Nanobody replacements against a HigA family antidote protein

The target is a HigA family addiction module antidote protein from Alcaligenaceae, possibly a single domain of it.

Target sequence: MWVSHASRQLGVSRVQFSRFINGRAGVTPDLAIRLSKWIPAPTAIMWLQMQADYDLWQAERSGRELQVEPAHGVPA

Starting nanobody binder, numbered sequentially along the chain: QVQLQESGGGLVQPGGSLRLSCAASGSISSIFIMGWYRQVPGKERELVATITSGGRTGFADSARGRFTISRGNAKNTVYLQMNNLKPEDTAVYYCWSFDLGGNSSWTWGQGTQVTVSS

In silico complex, binder last:
């Protein structure tokens, strides 16, 4: 019931809203704009910054080894 | 219904630190986002920091790098850690929440005074 009311207010499908709330979908620019109009708290740009910070934190915790050669070479 | 209780305000010297707490009670399972506003008398409220139920955090430019926001283990308390405080941080700090229960509602607390003065 409340998912239907919230999603209607926000102008997105119930599936899209449910995925967002449950952490299965990130914040797109379209969603960020909708969120900023829906509640008075974060601005659209702040929503996107929050998503970017979170994604970076997740990537750094993943334990993946990334092989990157520095652009200026490796000191001897 | 969500009720919010702030604490931790006070008088501190420039460069000092304070930790504000906001305890949520009532129907807290549907809280989507919590955060902090501050207000200097005669001015509009300014968003300071936010934290979502999923752990995502956001900060106003004036707070980024100096303040952090976190949730307690039970996830019904939110903390604002304020470091390197400046006189311009003097304000009443309000905790707020937005919950998705019923008709989606916004709640805020009574406020706690933070004064930064030598």
């Amino acid at each position: 019931m409340w998912v239907s009311h919230a999603s209607r207010q926000l102008g997105v499908s119930r599936v899209q809203f449910s995925r967002f709330i449950n952490g299965r979908a990130g914040v797109t620019p379209d969603l960020a704009i909708r969120l900023s109009k829906w509640i008075p708290a974060p601005t659209a740009i702040m929503w996107l910054q929050m998503q970017a910070d979170y994604d970076l934190w997740q990537a750094e915790r993943s334990g993946r080894e990334l092989q990157v050669e520095p652009a200026h070479g490796v000191p001897a | 219904q969500v009720q919010l209780q702030e604490s931790g305000g006070g008088l501190v010297q420039p460069g000092g630190s304070l930790r504000l707490s906001c305890a949520a009670s009532g129907s807290i399972s549907s809280i989507f986002i919590m955060g902090w506003y501050r207000q200097v008398p005669g001015k509009e409220r300014e968003l300071v920091a936010t934290i979502t139920s999923g752990g995502r955090t956001g900060f106003a430019d004036s707070a980024r790098g100096r303040f952090t926001i976190s949730r307690g283990n039970a996830k019904n308390t939110v903390y604002l850690q304020m470091n390197n405080l400046k006189p311009e941080d003097t304000a009443v700090y309000y905790c707020w929440s937005f919950d998705l229960g019923g008709n989606s509602s916004w709640t805020w607390g009574q406020g706690t005074q933070v004064t930064v003065s030598s």

Every structure and binding effect described here is a computational prediction, not a measurement.

Mutant 1. Binder Gly54, in CDR2, only grazes the target's Tyr54. Does G54A improve binding to the target? Prediction: yes. The alanine lies lightly against target Ile21, Asn22 and Gly23, and binder Arg56 gains a hydrogen bond to the Gly23 backbone. Alanine is less flexible than glycine and may steady the loop. G54A is carried forward.

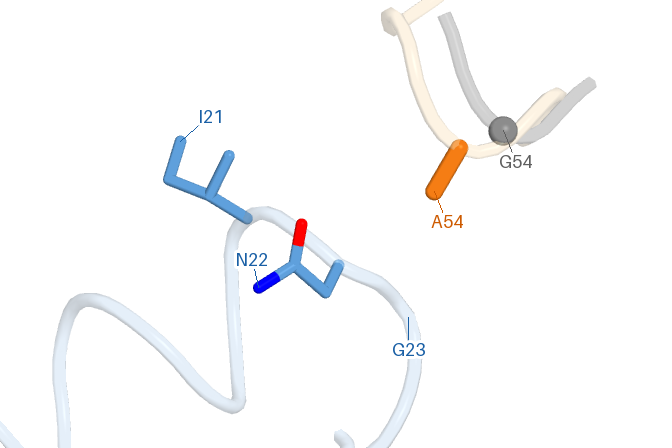
G54A beside target Ile21, Asn22 and Gly23, with the old side chain gray, the new one orange and target residues blue. Dashes in these pictures mark polar contacts in a single prediction; the text follows the consensus of the predictions, so the two can differ.

Mutant 2. Binder Phe59, in CDR2, makes marginal contact with target Met46. Could F59G cost the binder some of its grip? Prediction: yes, the grip loosens greatly compared with the best design so far. No reliable binding pose emerges. So small a contact does not explain the loss; the ring may instead support the nanobody's own structure. Phe59 stays.

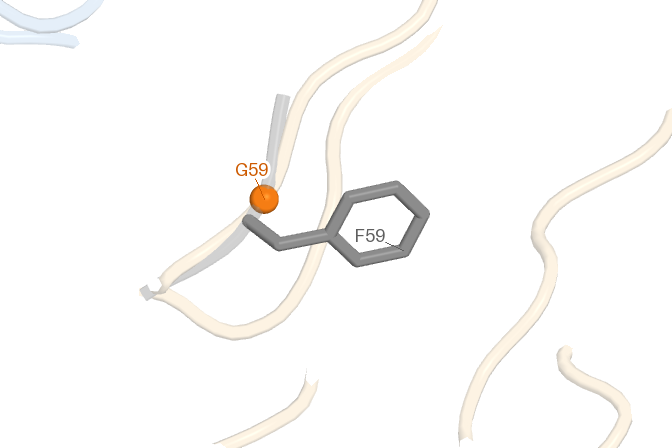
F59G, with no target residue near enough to be drawn.

Mutant 3. Binder Phe32, in CDR1, rests against target Phe20, Ile21, Ile39 and Trp47. What is the binding outcome of F32E? Prediction: severely impaired binding. The mutant cannot be placed on the target with confidence. Glutamate removes the ring and would bury a charge among nonpolar groups, which is probably costly. The replacement is dropped.

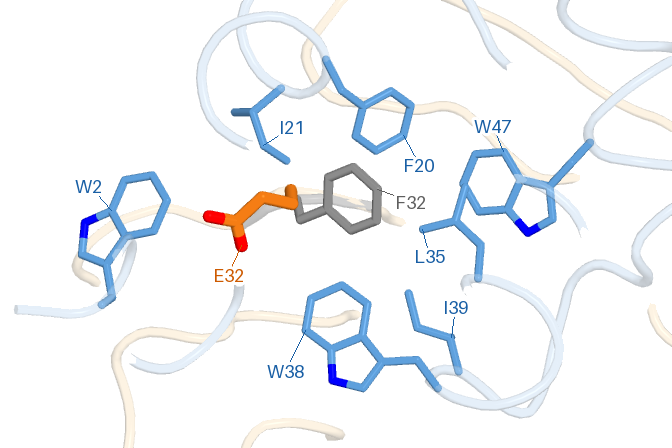
F32E laid onto the earlier design's pose, among target residues including Phe20, Ile21, Ile39 and Trp47.

Mutant 4. Binder Leu100, in CDR3, sits against target Trp2, Phe17 and Trp38. Is L100I an upgrade? Prediction: no, more of a sidegrade. Isoleucine keeps all three partners and adds target Ile21. This aromatic patch seems to accept either shape of a similarly sized nonpolar side chain. Leu100 stays.

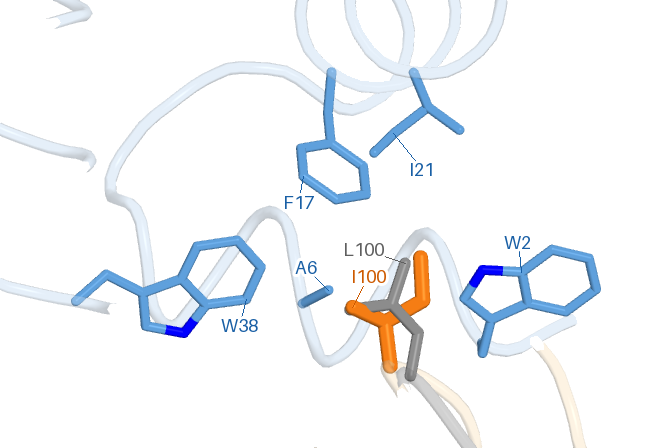
L100I with target Trp2, Phe17, Ile21 and Trp38.

Mutant 5. Binder Ile33, in CDR1, contacts target Pro42 and Trp47. Does I33V improve binding? Prediction: no, it makes binding much worse. The modelling finds no convincing pose. Valine is one carbon smaller and may underfill the space beside Trp47, although the effect is large for so modest a change. Ile33 stays.

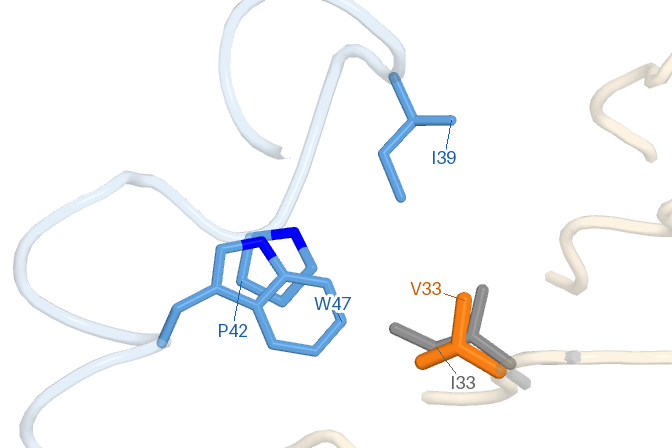
I33V with target Ile39, Pro42 and Trp47.

Mutant 6. Binder Phe32 lies among target Phe20, Ile21, Ile39 and Trp47. Could F32V weaken the binder's hold? Prediction: yes, the hold weakens sharply. Again there is no trustworthy pose. Valine carries no charge, so being nonpolar is apparently not enough here: the pocket probably also needs the bulk of the ring. Phe32 stays.

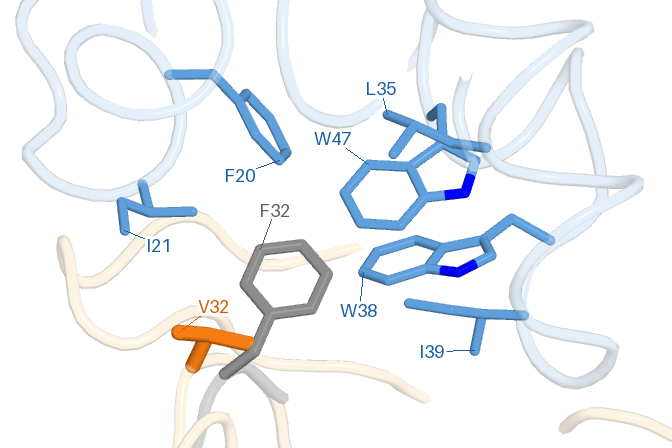
F32V with target residues including Phe20, Ile21, Ile39 and Trp47.

Mutant 7. Binder Arg56, in CDR2, hydrogen-bonds to target Gln51 and the Gly23 backbone, and leans on target Tyr54. How does binding fare with R56L? Prediction: improved binding. Leucine gives up both hydrogen bonds but nestles against target Met50, Gln51 and Tyr54. Binder Phe32 now also meets target Trp38, and binder Ser53 hydrogen-bonds to the target's Ile21 backbone. Compact nonpolar packing probably suits this helix face better than a long, flexible, charged side chain. R56L joins G54A in the best design so far.

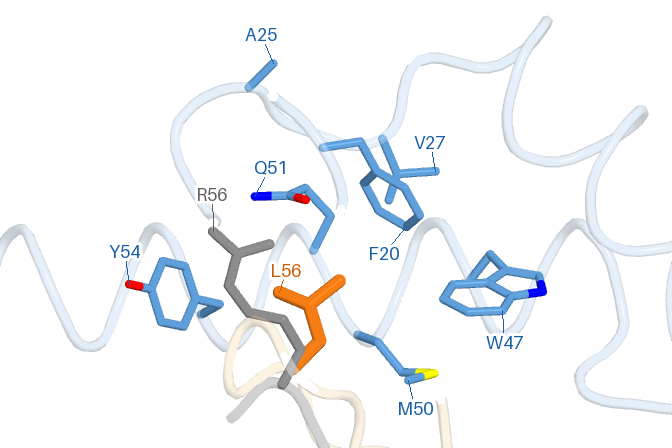
R56L with target residues including Trp47, Met50, Gln51 and Tyr54.

Mutant 8. Binder Ile33 contacts target Pro42 and Trp47, while binder Asn103, in CDR3, has no lasting target contact. Is I33V with N103D an upgrade? Prediction: no, a downgrade. Val33 keeps only Trp47, Asp103 brushes target His5 and Gln9, and binder Thr50 picks up Pro42. The loss agrees with mutant 5, but its milder size cannot be credited to N103D, because the background now includes R56L. Neither replacement is kept.

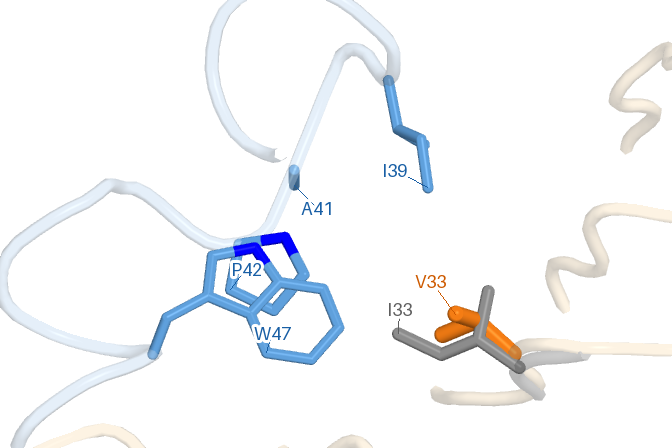
I33V with target Ile39, Ala41, Pro42 and Trp47.

Mutant 9. In the best design so far, binder Phe32 touches target Phe20, Ile21, Leu35, Trp38, Ile39 and Trp47. Does F32Y improve binding? Prediction: no, it makes binding worse. Tyrosine retains only Phe20 and Ile21. Binder Ser104 gains a hydrogen bond to target Gln9, but the one from binder Ser53 to the Ile21 backbone disappears. The added hydroxyl probably fits poorly in the nonpolar pocket and displaces the ring. Phe32 stays.

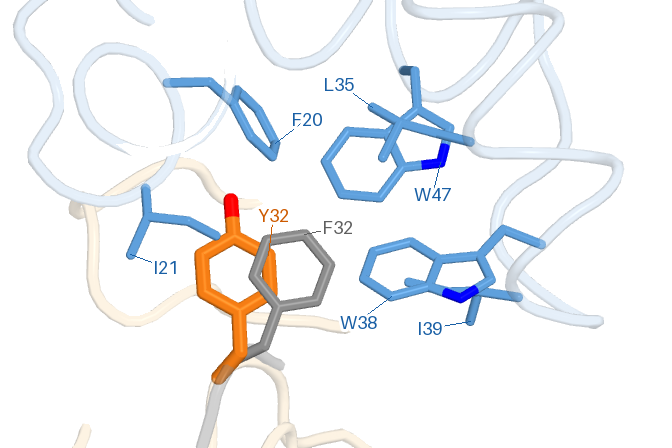
F32Y with target Phe20, Ile21, Leu35, Trp38, Ile39 and Trp47.

Mutant 10. Binder Thr57, in CDR2, skims target Met50 and Asp53, and binder Trp106, in CDR3, rests on target Pro40. Could T57I with W106S cost the binder some grip? Prediction: no, the grip tightens. Ile57 makes the same faint contacts, Ser106 has no stable partner, and binder Phe32 loses target Ile39. These contacts do not explain the gain, and neither replacement is tested alone. Both are carried forward.

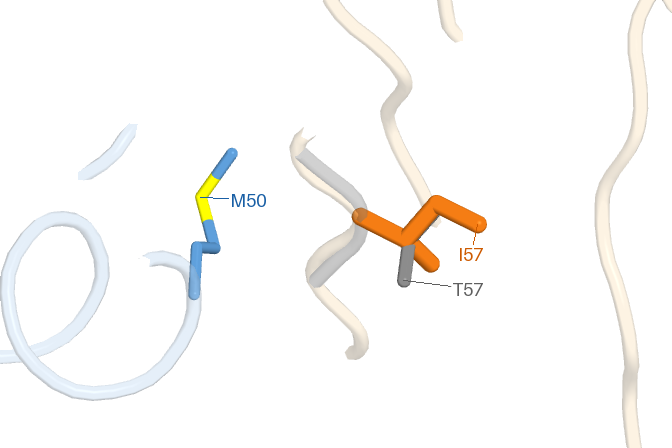
T57I beside target Met50.

Mutant 11. Binder Gly58, in CDR2, lies just within reach of target Met46 and Met50. What is the binding outcome of G58V? Prediction: greatly impaired binding. Valine presses on both methionines and target Pro42, but binder Leu56 loses target Gln51, and binder Ser53 loses its hydrogen bond to target Ile21. The branched side chain probably wedges CDR2 out of position, so added contact need not mean a better fit. Gly58 stays.

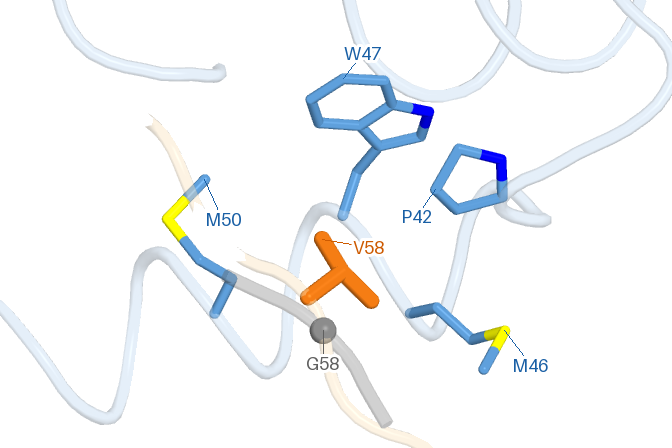
G58V with target Pro42, Met46, Trp47 and Met50.

Mutant 12. Binder Gly101, in CDR3, grazes target Trp2. Is G101D an upgrade? Prediction: no, more of a sidegrade. Aspartate also only grazes Trp2, while binder Leu100 adds target Ile21. The position probably sits at the rim, where a charge can stay in water. The replacement is not kept.

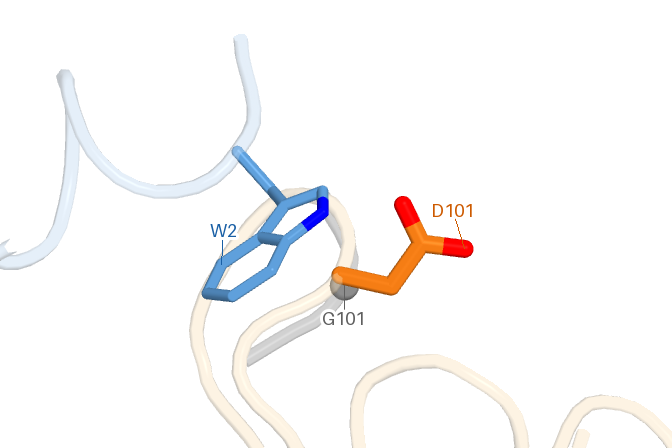
G101D beside target Trp2.

Mutant 13. Binder Gly101 and Asn103 lightly touch target Trp2 and His5, respectively. Does G101D with N103Q improve binding? Prediction: no, it is roughly neutral. Both light contacts persist, and binder Leu100 again reaches target Ile21. Given mutant 12, lengthening the amide at 103 seems to add little. The best design so far is unchanged.

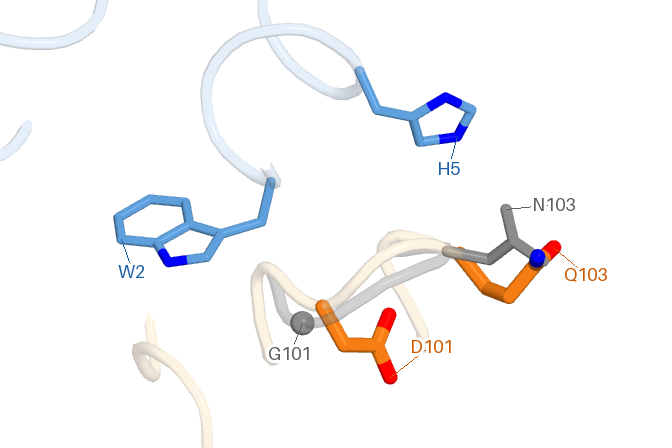
N103Q and G101D with target Trp2 and His5.

Mutant 14. Binder Thr52, in CDR2, contacts target Trp47, and binder Phe98, in CDR3, contacts target Trp38 and Ile39. Could T52V with F98N loosen the grip? Prediction: yes, by a large margin. Val52 still meets Trp47, but Asn98 keeps only Ile39. Binder Phe32 and Ile33 gain target Ile39, and binder Ala54 packs against target Ile21, while binder Ser53 loses its hydrogen bond. Removing the ring beside Trp38 is a plausible cause, though T52V may contribute. Both are dropped.

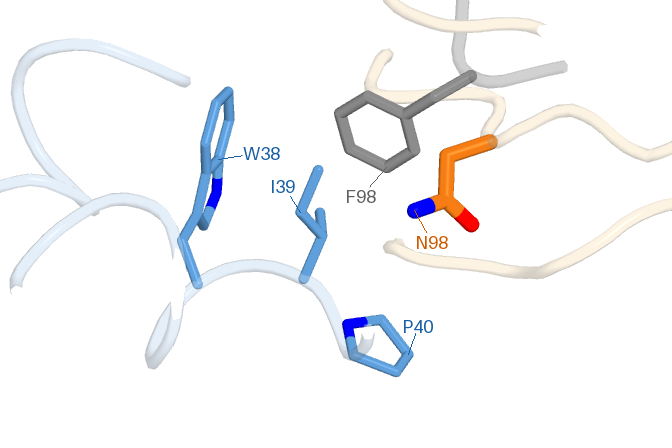
F98N with target Trp38, Ile39 and Pro40.

Mutant 15. Binder Ile33 sits against target Pro42 and Trp47. How does binding fare with I33L? Prediction: essentially unchanged binding. Leucine keeps Trp47 but not Pro42, and binder Leu56 loses its own contact with Trp47. Valine also lacks the Pro42 contact in mutant 8, so side-chain size probably matters more here than that particular contact. Ile33 stays.

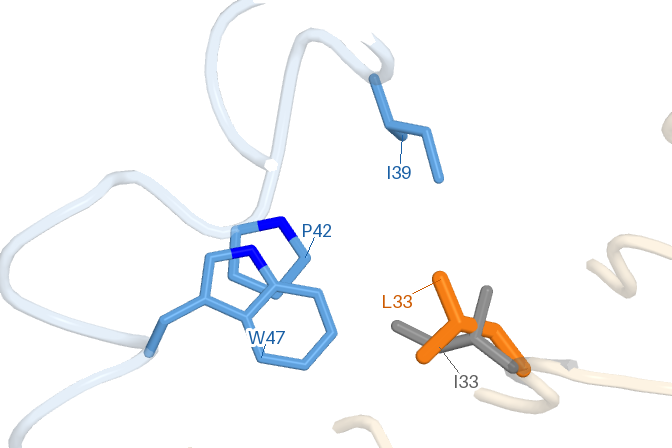
I33L with target Ile39, Pro42 and Trp47.

Mutant 16. Binder Phe32 touches target Phe20, Ile21, Trp38 and Trp47, and binder Phe59 brushes target Met46. Is F32L with F59W an upgrade? Prediction: no, a downgrade. Leu32 holds only Phe20 and Trp38, Trp59 still just brushes Met46, and binder Thr50 loses target Met50. An underfilled pocket would fit the other results at 32, but the two replacements cannot be separated. Neither is kept.

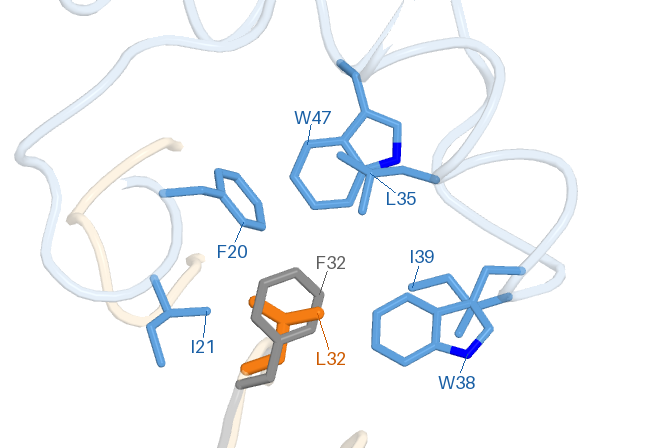
F32L with target Phe20, Ile21, Leu35, Trp38, Ile39 and Trp47.

The best design overall is mutant 10, which carries G54A, R56L, T57I and W106S. It is predicted to bind far better than the starting nanobody, with a confidently modelled interface.

Final sequence: QVQLQESGGGLVQPGGSLRLSCAASGSISSIFIMGWYRQVPGKERELVATITSAGLIGFADSARGRFTISRGNAKNTVYLQMNNLKPEDTAVYYCWSFDLGGNSSSTWGQGTQVTVSS

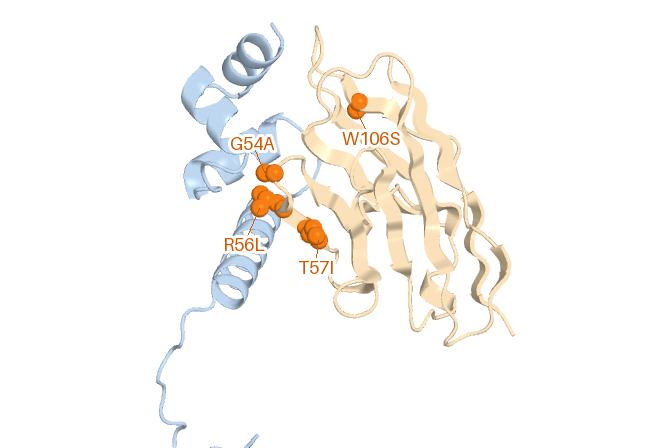
The final complex, with the target pale blue, the binder pale orange and side chains that differ from the start as orange spheres.

For this target, the predictions favor closely fitted nonpolar packing. They favor phenylalanine at binder position 32, against target Phe20, Ile21, Trp38 and Trp47, and isoleucine or leucine at 33, beside Trp47. Leucine or isoleucine suits position 100, against target Trp2, Phe17 and Trp38. Phenylalanine at 98, on target Trp38 and Ile39, appears worth keeping, though it is never replaced alone.

In CDR2, the predictions favor alanine at 54, leucine at 56 along target Met50, Gln51 and Tyr54, glycine at 58 and phenylalanine at 59. Ile57 and Ser106 are supported only as a pair. The final model also has a hydrogen bond from binder Ser53 to the target's Ile21 backbone and a salt bridge from binder Arg64 to target Asp53, neither tested directly. Positions 101 and 103 tolerate some polar replacements without predicted gain. The predictions argue against smaller, charged or hydroxyl-bearing side chains at 32, valine at 33 or 58, and glycine at 59.